User: The site on this phage associated protein from Neisseriaceae mixes exposed glutamates with glycines that offer little but backbone. How does an antibody Fv grip such a surface?

Target: MAKQAIAIKHEIEDESTGAVAAYHVIEYVSIDYKYGSATATLNGYVSKKTYEAGRNPLCSHSVTVNALPEDGEVSRAWLYGKAVEQENGQSVFSGAELVEA

Starting Fv, heavy chain (HC) and light chain (LC): VH: DVQLQESGPSLVKPSQTLSLTCSVTGDSVSKKFWSWIRKFPGNRLEYMGYVQYAEFIFYNPSLKSRISITRDTSKNQYYLDLNSVTTEDTATYYCANFLLEYWGQGTLVTVSA VL: DIVLTQSPATLSVTPGNSVSLSCRASQSINNALHWYQQKSHESPRLLIKYASQLVSGIPSRFRGRGRGTRFRLSINSVETEDFGMYFCQQHYKRPRTFGGGTKLEIK

Structure prediction before any mutation:
């Protein structure tokens, strides 16, 4: 059974508060079928524990993928992989660790 | 500390497959993307590709039909296979993390009859 | 592919003097330009990421600047340990590409 990505582990200091978010979860996705893109909003939490306890996120970051999967199915696992795979130098998640379950 | 170490043969004959191993300590092969790079005589660097799992693999188009990058997460290792080598594939081969922040020491592979 | 053109190919400098190395991209790469130093028989060492961010542990005499297509690496008061090859590398578009390098050597 292959594991799937469920979050991104990456420390980001929130610019407005100075607090560090370390656990990022996709909680909103918009899909543009006409132009073939998806935008994921990752909410950043202090920790996995904080997220699981239902605490508020510290910050959020968006990642836009300018492609859709061939079969048109957009999953969060696929979006986590795409967020980490970003090449453009403007993704805060490029090269970050995937959390798998 | 993240450390990467290349291993494999230093001499490969033309038409054979060049196979290298990268052993990673201090980080997880299964959870991140990992790279191969080579440096030719004359100081030209070429990015070869990266791996995570099947759908998240990139190969430089210059090598697409000959290159395979795979991993063994139980050993925390990833691998380079370059098929049908010629003397033009003689280079120092490096493994590195996705962002090229941490590099192995490099291993010179000579392709010679 | 995005071509990175480094100039000059070789820079001869007396220790204590300052130098500037150039890297030009064939198209805009925003700030996704990184600088590496490589000494003989060593692996590349990352100096500057995203055009201007000094990597932890790199001496402050190294400074990067630029955006778009034109980038520079400056070394203020070159020290003997700074001699070697310098490469720029773009992480904007696949495949990632490197410049041809600038050799910094003692005058």
């Amino acid at each position: 059974m292959a594991k799937q990505a469920i979050a991104i582990k990456h420390e980001i200091e929130d610019e407005s508060t100075g607090a560090v978010a370390a656990y990022h979860v996709i909680e909103y996705v918009s899909i543009d079928y006409k132009y073939g893109s998806a935008t994921a909003t990752l909410n950043g939490y202090v920790s996995k524990k904080t997220y699981e306890a239902g605490r508020n996120p510290l910050c959020s970051h968006s990642v836009t993928v300018n492609a859709l999967p061939e079969d048109g199915e957009v999953s969060r696992a696929w979006l986590y992989g795409k967020a980490v795979e970003q090449e453009n130098g403007q993704s805060v998640f490029s090269g970050a660790e995937l959390v798998e379950a | 500390d993240v450390q990467l170490q290349e291993s494999g043969p230093s001499l490969v004959k033309p038409s054979q497959t060049l196979s290298l191993t990268c052993s990673v300590t201090g980080d997880s092969v299964s959870k991140k993307f990992w790279s191969w790079i080579r440096k030719f005589p004359g100081n030209r660097l070429e990015y070869m590709g990266y791996v995570q799992y099947a759908e998240f693999i990139f190969y430089n188009p210059s090598l697409k039909s000959r290159i395979s990058i795979t991993r063994d997460t139980s050993k925390n290792q990833y691998y380079l296979d370059l098929n049908s080598v010629t003397t033009e594939d003689t280079a120092t081969y490096y493994c590195a993390n996705f962002l090229l922040e941490y590099w192995g020491q490099g291993t010179l592979v000579t392709v010679s009859a | 592919d995005i071509v990175l053109t480094q100039s000059p190919a070789t820079l001869s400098v007396t220790p204590g003097n300052s130098v500037s190395l150039s890297c030009r991209a064939s198209q805009s790469i925003n700030n996704a330009l990184h600088w590496y130093q490589q000494k003989s028989h060593e692996s590349p060492r990352l100096l500057i990421k995203y055009a201007s961010q000094l990597v932890s542990g790199i001496p402050s005499r190294f400074r990067g600047r630029g955006r778009g297509t034109r980038f520079r690496l400056s070394i203020n008061s070159v020290e003997t340990e700074d001699f070697g090859m310098y490469f720029c590398q773009q992480h904007y578009k696949r495949p990632r590409t490197f410049g041809g390098g600038t050799k910094l050597e003692i005058k």

Expert: It needs partners for the charges, hydrogen bonds for the backbone and close packing on the nonpolar patches. At the start, LC Arg94 and LC Arg96 form salt bridges with target Glu85 and Glu87, while HC Phe56 and HC Phe98 lie against a helix and the loop after it. Every structure and outcome here is a model's prediction, not a measurement. Numbering is sequential along each chain, and residues without HC or LC are the target's.

User: Does binding survive HC F33P/LC H91N intact?

Expert: Yes, and it is predicted to improve greatly. HC Phe33 lies on Val84 and Glu85, whereas proline settles against Gly95. LC Asn91 trades the histidine's hydrogen bond to Glu87 for a backbone pairing with Asn88, and HC Gln52 gains hydrogen bonds to Glu85 and the Gly81 backbone. The smaller side chains may allow a closer fit, though neither change is isolated. This becomes the parent sequence.

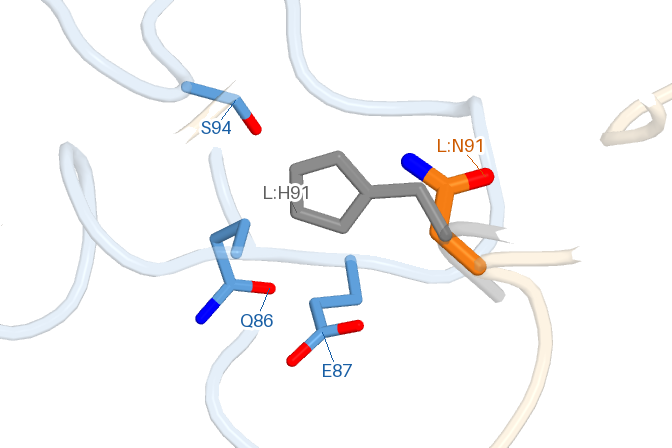
LC H91N near Gln86, Glu87 and Ser94, with the old side chain gray, the new one orange and the target's residues blue. Only one of the repeated predictions is pictured each time, with dashes for its possible hydrogen bonds; only those that persist from model to model count as bonds in the text.

User: What does HC F56H/L99S do to affinity?

Expert: It lowers the predicted affinity, so the parent sequence stays. HC His56 keeps the phenylalanine's contacts with Trp78, Gly81, Lys82 and Glu85, adding a hydrogen bond to the Trp78 backbone. HC Leu99 only grazes Ser94, and serine makes no lasting contact. The helix may prefer a less polar ring, but either change could be responsible.

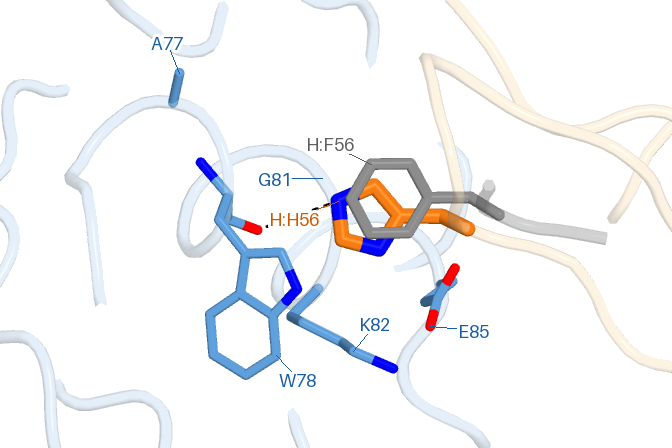
HC F56H beside Ala77, Trp78, Gly81, Lys82 and Glu85.

User: Is HC L99N an improvement?

Expert: Yes, a predicted improvement, and it joins the parent sequence. Where leucine merely brushes Ser94, the asparagine hydrogen bonds to its backbone. LC Tyr50 also gains a hydrogen bond to the Gly89 backbone. An amide long enough to reach the loop's exposed peptide groups seems to suit this spot.

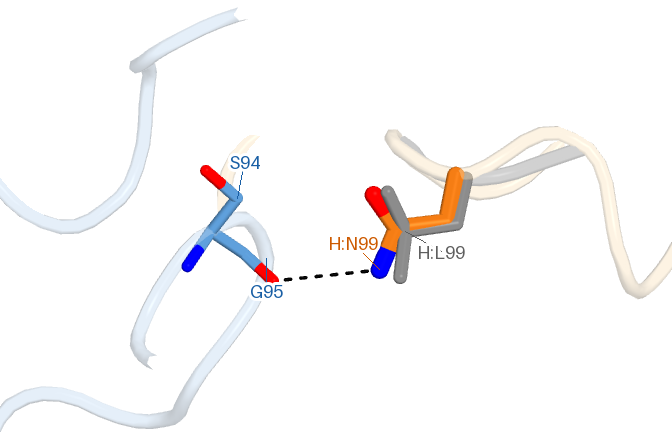
HC L99N beside Ser94 and Gly95.

User: Would you keep HC N99Y/LC Y50V/Y92P or drop it?

Expert: Drop it; predicted binding suffers badly, and the model finds no reliable way to dock it. In the parent sequence, HC Asn99 and LC Tyr50 hydrogen bond to the backbone at Ser94 and Gly89, and LC Tyr92 rests on Asn88. Altering them together probably undoes the hold on this loop.

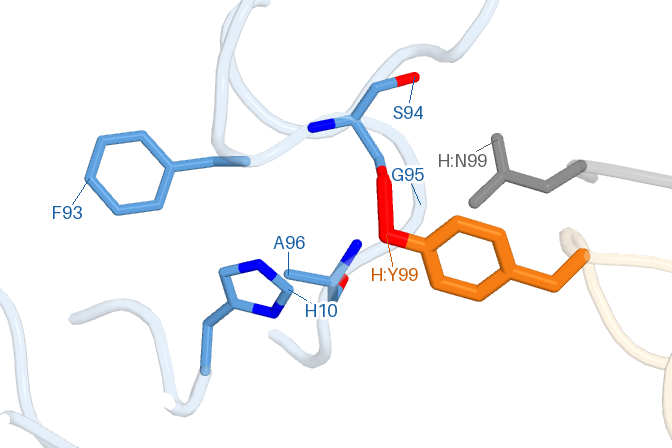
HC N99Y with His10, Phe93, Ser94, Gly95 and Ala96.

User: Does HC Q52R/F98Y/LC Y92W leave binding better or worse than the parent sequence?

Expert: Far worse in the prediction, with no trustworthy complex to inspect. Larger side chains replace HC Gln52 at Gly81 and Glu85, HC Phe98 against Glu85, Ser94 and Gly95, and LC Tyr92 on Asn88. Crowding is plausible, but the blame cannot be assigned.

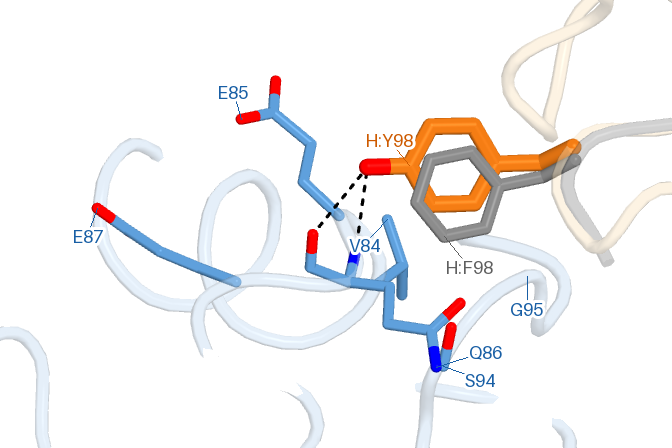
HC F98Y among Val84, Glu85, Gln86, Glu87, Ser94 and Gly95.

User: What is the expected affinity change for LC R96K?

Expert: A decrease, so it is set aside. Lysine keeps arginine's packing and salt bridge with Glu87, and the differences lie elsewhere. HC Asn99 gains a hydrogen bond to Ser94, but HC Pro33 leaves Val84, HC Tyr53 leaves Gly81 and LC Tyr50 loses its bond to Gly89. In this background, a different cation may subtly shift how the Fv sits.

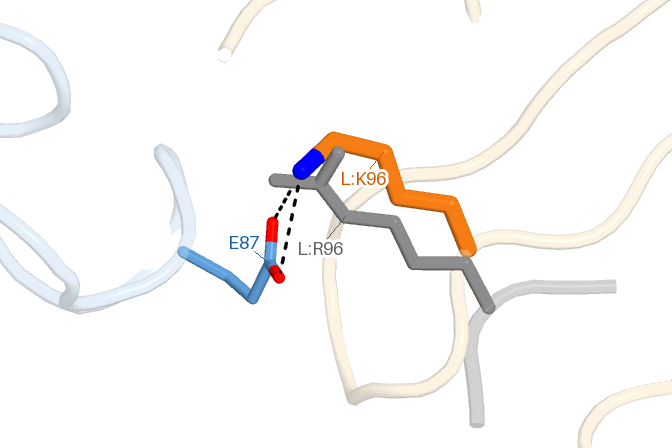
LC R96K beside Glu87.

User: Does binding come through LC N91S/K93Q intact?

Expert: No, it is predicted to weaken, and the parent sequence stands. LC Ser91 retains the backbone pairing with Asn88, and neither lysine nor glutamine at LC 93 steadily touches the target. LC Tyr50 loses its hydrogen bond to Gly89, but the contacts otherwise explain little.

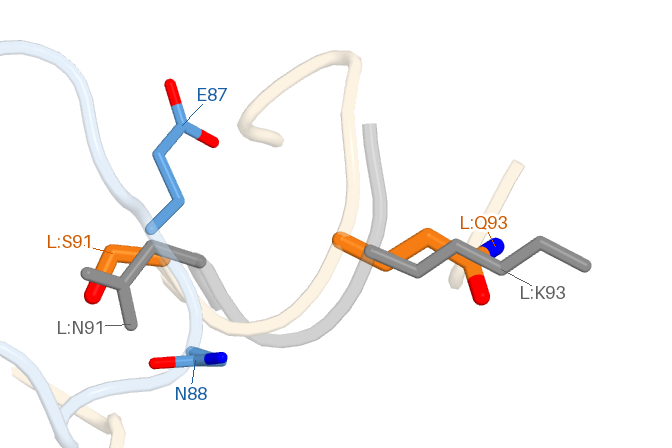
LC N91S/K93Q near Glu87 and Asn88.

User: What does HC Y53N/LC R94L do to affinity?

Expert: It sharply lowers the predicted affinity, leaving the binding mode uncertain, so it is dropped. HC Tyr53 normally covers Gly81 and Leu98 and hydrogen bonds to the Ala77 backbone. LC Arg94 forms a salt bridge with Glu87 and bonds to the Glu85 backbone. Leucine's side chain can do neither, a likely cost, though the changes are not separated.

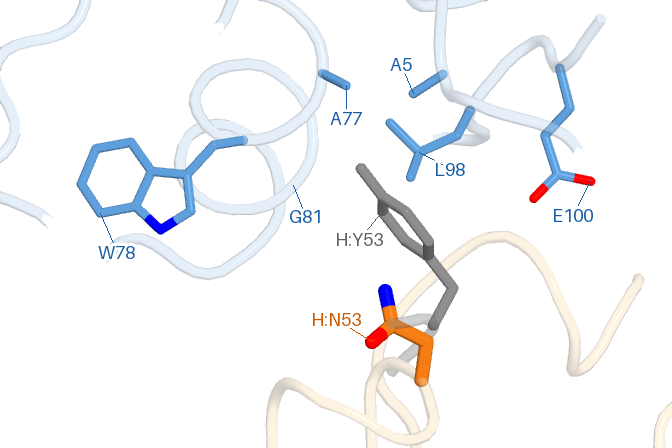
HC Y53N, laid onto the parent sequence's pose, with Ala5, Ala77, Trp78, Gly81, Leu98 and Glu100.

User: Does HC P33I/Y53L/LC N91S represent an improvement?

Expert: No, a large predicted regression, and it is discarded. HC Ile33 touches Val84 and Glu85, as the starting phenylalanine does, and misses proline's contact with Gly95. HC Leu53 keeps only Leu98, and LC Ser91 loses the backbone pairing with Asn88. LC Arg94 gains a salt bridge with Glu85, but HC Gln52 loses its bond there. Bulk at HC 33 may be holding the partners apart.

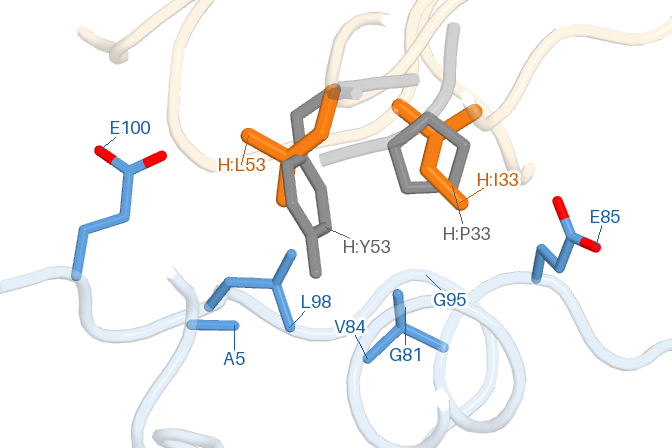
HC Y53L/P33I with Ala5, Gly81, Val84, Glu85, Gly95, Leu98 and Glu100.

User: Keep or drop LC R94Q/R96N?

Expert: Drop it; modelled binding falls steeply, and no convincing complex emerges. Both arginines pack on Glu87 and form salt bridges with it. Neutral amides can hydrogen bond but cannot offset its charge, so this glutamate probably needs a positive partner.

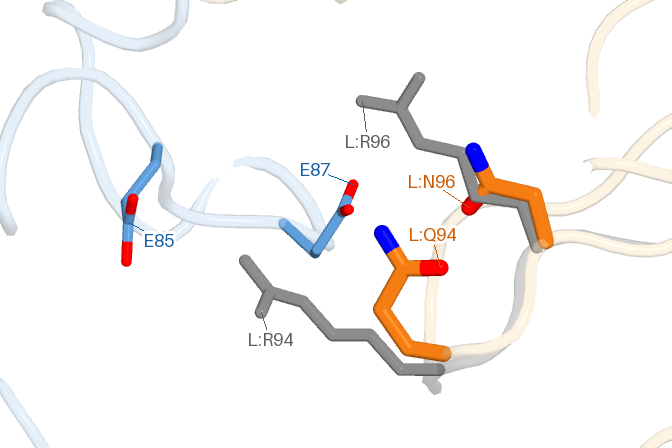
LC R94Q/R96N, laid onto the parent sequence's pose, near Glu85 and Glu87.

User: Tell me whether HC K32R/P33F/N99L binds better or worse than the parent sequence.

Expert: Much worse, by prediction, and its placement is unresolved. It restores two starting residues, giving up the proline that touches Val84 and Gly95 and the asparagine that bonds to Ser94. Those reversals may suffice, so little can be said about arginine replacing HC Lys32 against Ala96 and Glu97.

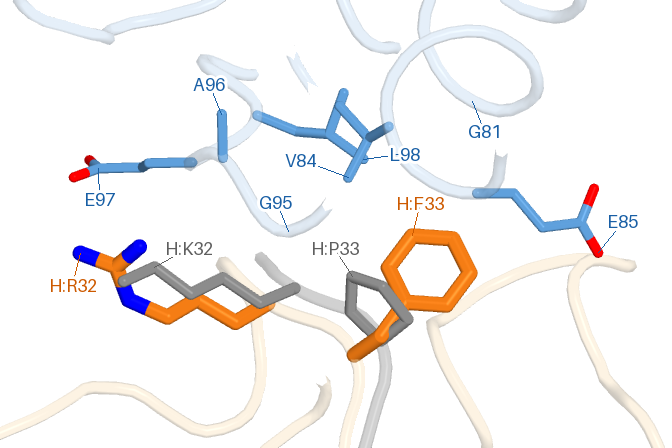
HC P33F/K32R with Gly81, Val84, Glu85, Gly95, Ala96, Glu97 and Leu98.

User: What affinity change is expected for HC F98H/LC Y92H?

Expert: A large decrease, without a dependable docked structure, so the parent sequence remains. HC Phe98 spreads over Glu85, Ser94 and Gly95, and LC Tyr92 over Asn88. Histidine is smaller and more polar, and may replace either ring's packing poorly.

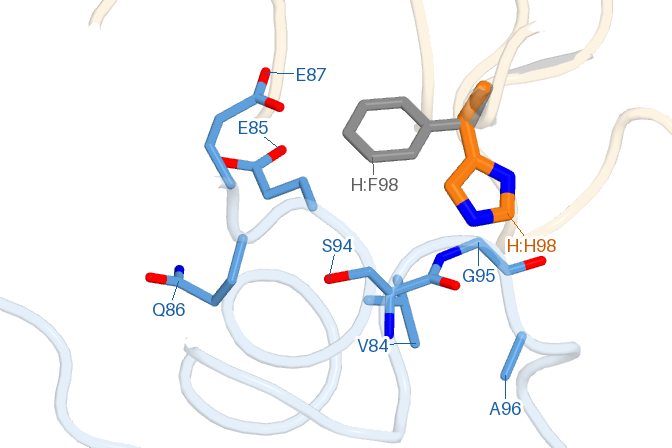
HC F98H, laid onto the parent sequence's pose, among Val84, Glu85, Gln86, Glu87, Ser94, Gly95 and Ala96.

User: Does binding survive HC Q52R/F98L?

Expert: No, it is predicted to weaken greatly, with no credible arrangement, and the variant is dropped. Leucine stays hydrophobic but lacks the flat face that HC Phe98 lays against Ser94 and Gly95. Arginine may also be too long for HC Gln52's place beside Gly81 and Glu85. Either could account for it.

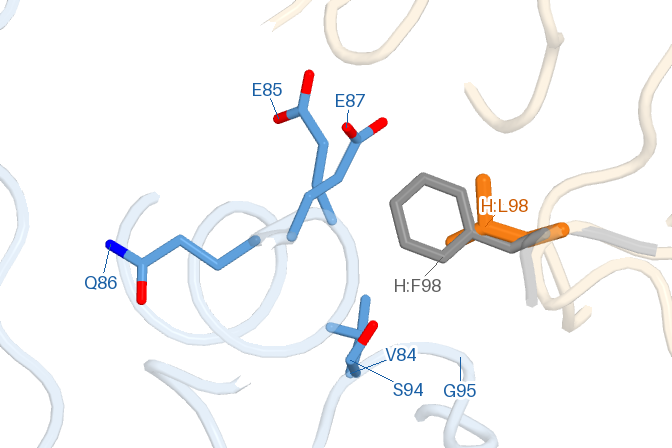
HC F98L among Val84, Glu85, Gln86, Glu87, Ser94 and Gly95.

User: What does LC V55E/N91S/R96K do to affinity?

Expert: It raises the predicted affinity, making this the parent sequence. LC Ser91 now hydrogen bonds to Asn88, and its backbone pairing moves from Asn88 to Gly89. LC Lys96 keeps the Glu87 salt bridge. HC Asn99 adds contacts with Asn88 and Ser94, and HC Phe98 reaches Gln86, although HC Gln52 loses its bond to Glu85. Neither valine nor glutamate at LC 55 steadily touches the target. Since N91S and R96K each appear in weaker variants, the gain seems to depend on the combination or on an indirect effect of V55E.

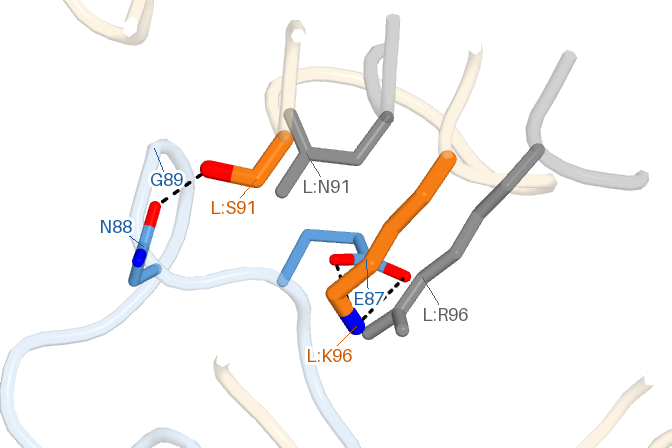
LC N91S/R96K beside Glu87, Asn88 and Gly89.

User: Is HC Y53F/F56Y/LC S91Y an improvement?

Expert: No, a large predicted regression, so it is not kept. HC Phe53 still touches Leu98. HC Tyr56 hydrogen bonds to Trp78 but leaves Gly81, Lys82 and Glu85. LC Tyr91 packs on Asn88 and Gly89 without serine's hydrogen bonds, and HC Asn99, LC His34 and LC Tyr50 all lose contacts with Asn88. The bulky ring probably disrupts that network.

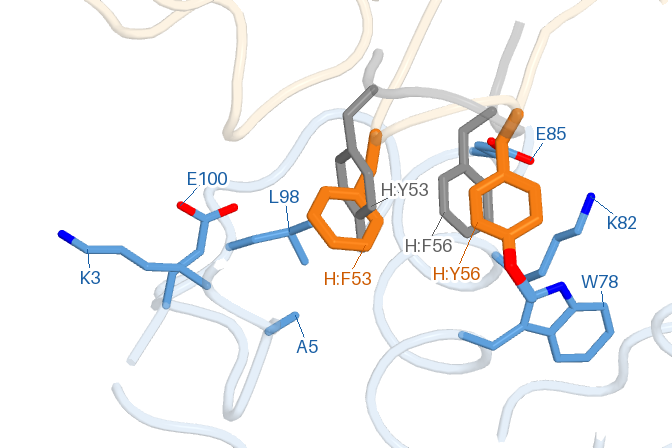
HC F56Y/Y53F with Lys3, Ala5, Trp78, Lys82, Glu85, Leu98 and Glu100.

User: Would you keep HC Q52L/Y53G or drop it?

Expert: Keep it as the parent sequence; predicted binding improves. HC Leu52 gives up glutamine's hydrogen bond to the Gly81 backbone and takes over the packing on Leu98 from HC Tyr53, while the glycine makes no steady contact. LC Arg94 loses a salt bridge with Glu85 but also escapes the like charge of Lys82. Leucine against leucine is a natural match, and glycine may make room for it.

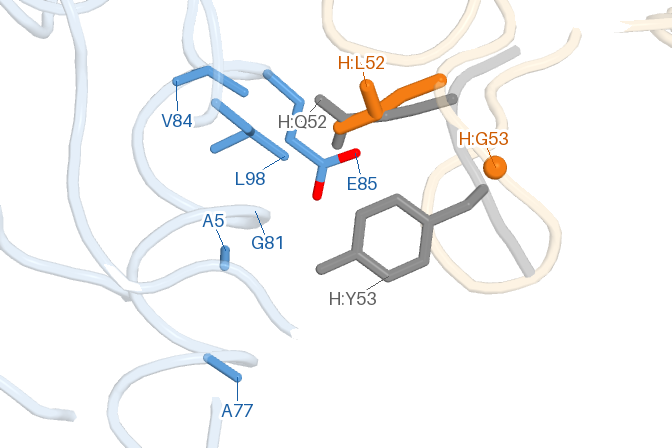
HC Q52L/Y53G with Ala5, Ala77, Gly81, Val84, Glu85 and Leu98.

User: Does HC K31N/F98N leave binding better or worse?

Expert: Far worse in the model, which cannot place it reliably, so it is dropped. HC Lys31 lies on Glu97 and pairs its backbone with Leu98, a pairing asparagine could in principle keep. Losing HC Phe98's broad cover of Glu85, Gln86, Ser94 and Gly95 seems the likelier cost.

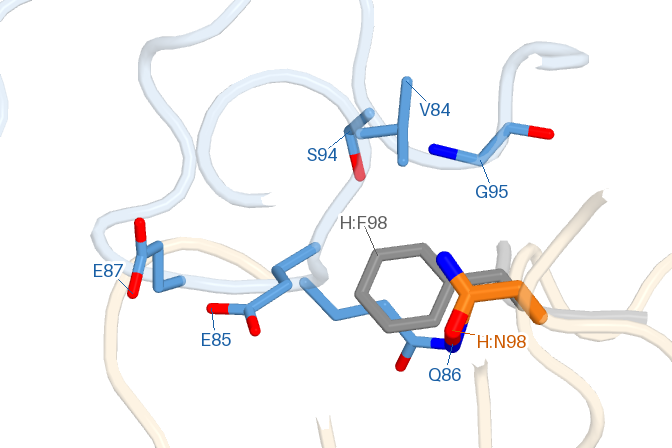
HC F98N among Val84, Glu85, Gln86, Glu87, Ser94 and Gly95.

User: Which design is best overall?

Expert: The one carrying HC F33P/Q52L/Y53G/L99N and LC V55E/H91S/R96K. It is predicted to bind far better than the start, and the model is confident of its interface.

Its sequence: VH: DVQLQESGPSLVKPSQTLSLTCSVTGDSVSKKPWSWIRKFPGNRLEYMGYVLGAEFIFYNPSLKSRISITRDTSKNQYYLDLNSVTTEDTATYYCANFNLEYWGQGTLVTVSA VL: DIVLTQSPATLSVTPGNSVSLSCRASQSINNALHWYQQKSHESPRLLIKYASQLESGIPSRFRGRGRGTRFRLSINSVETEDFGMYFCQQSYKRPKTFGGGTKLEIK

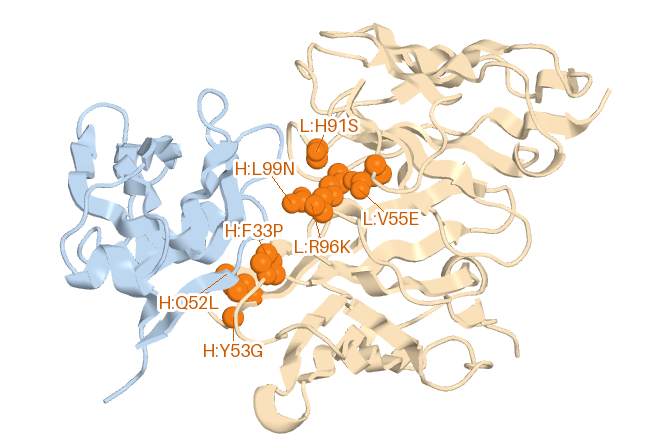
The whole final complex, with the target pale blue, the binder pale orange and side chains that differ from the start as orange spheres.

User: What does this target want from a binder?

Expert: The predictions favor positive charge at Glu87, supplied by LC Arg94 and LC Lys96. Around Asn88 and Ser94 they favor compact hydrogen bonding side chains, LC Ser91 and HC Asn99, supported by LC His34, with LC Tyr50 and LC Tyr92 lining the loop.

They also favor phenylalanine at HC 56 on the helix and at HC 98 over Ser94 and Gly95, with compact HC Pro33 against Val84 and Gly95. HC Tyr50 hydrogen bonds to Glu85, while HC Leu52, next to a glycine, and the HC Lys31 backbone engage Leu98.

They disfavor bulk at HC 33 and LC 91, arginine at HC 52, neutralizing the partners of Glu87, and replacing HC Phe56, HC Phe98 or LC Tyr92. These warnings all come from combined changes, so they are less certain for any single position.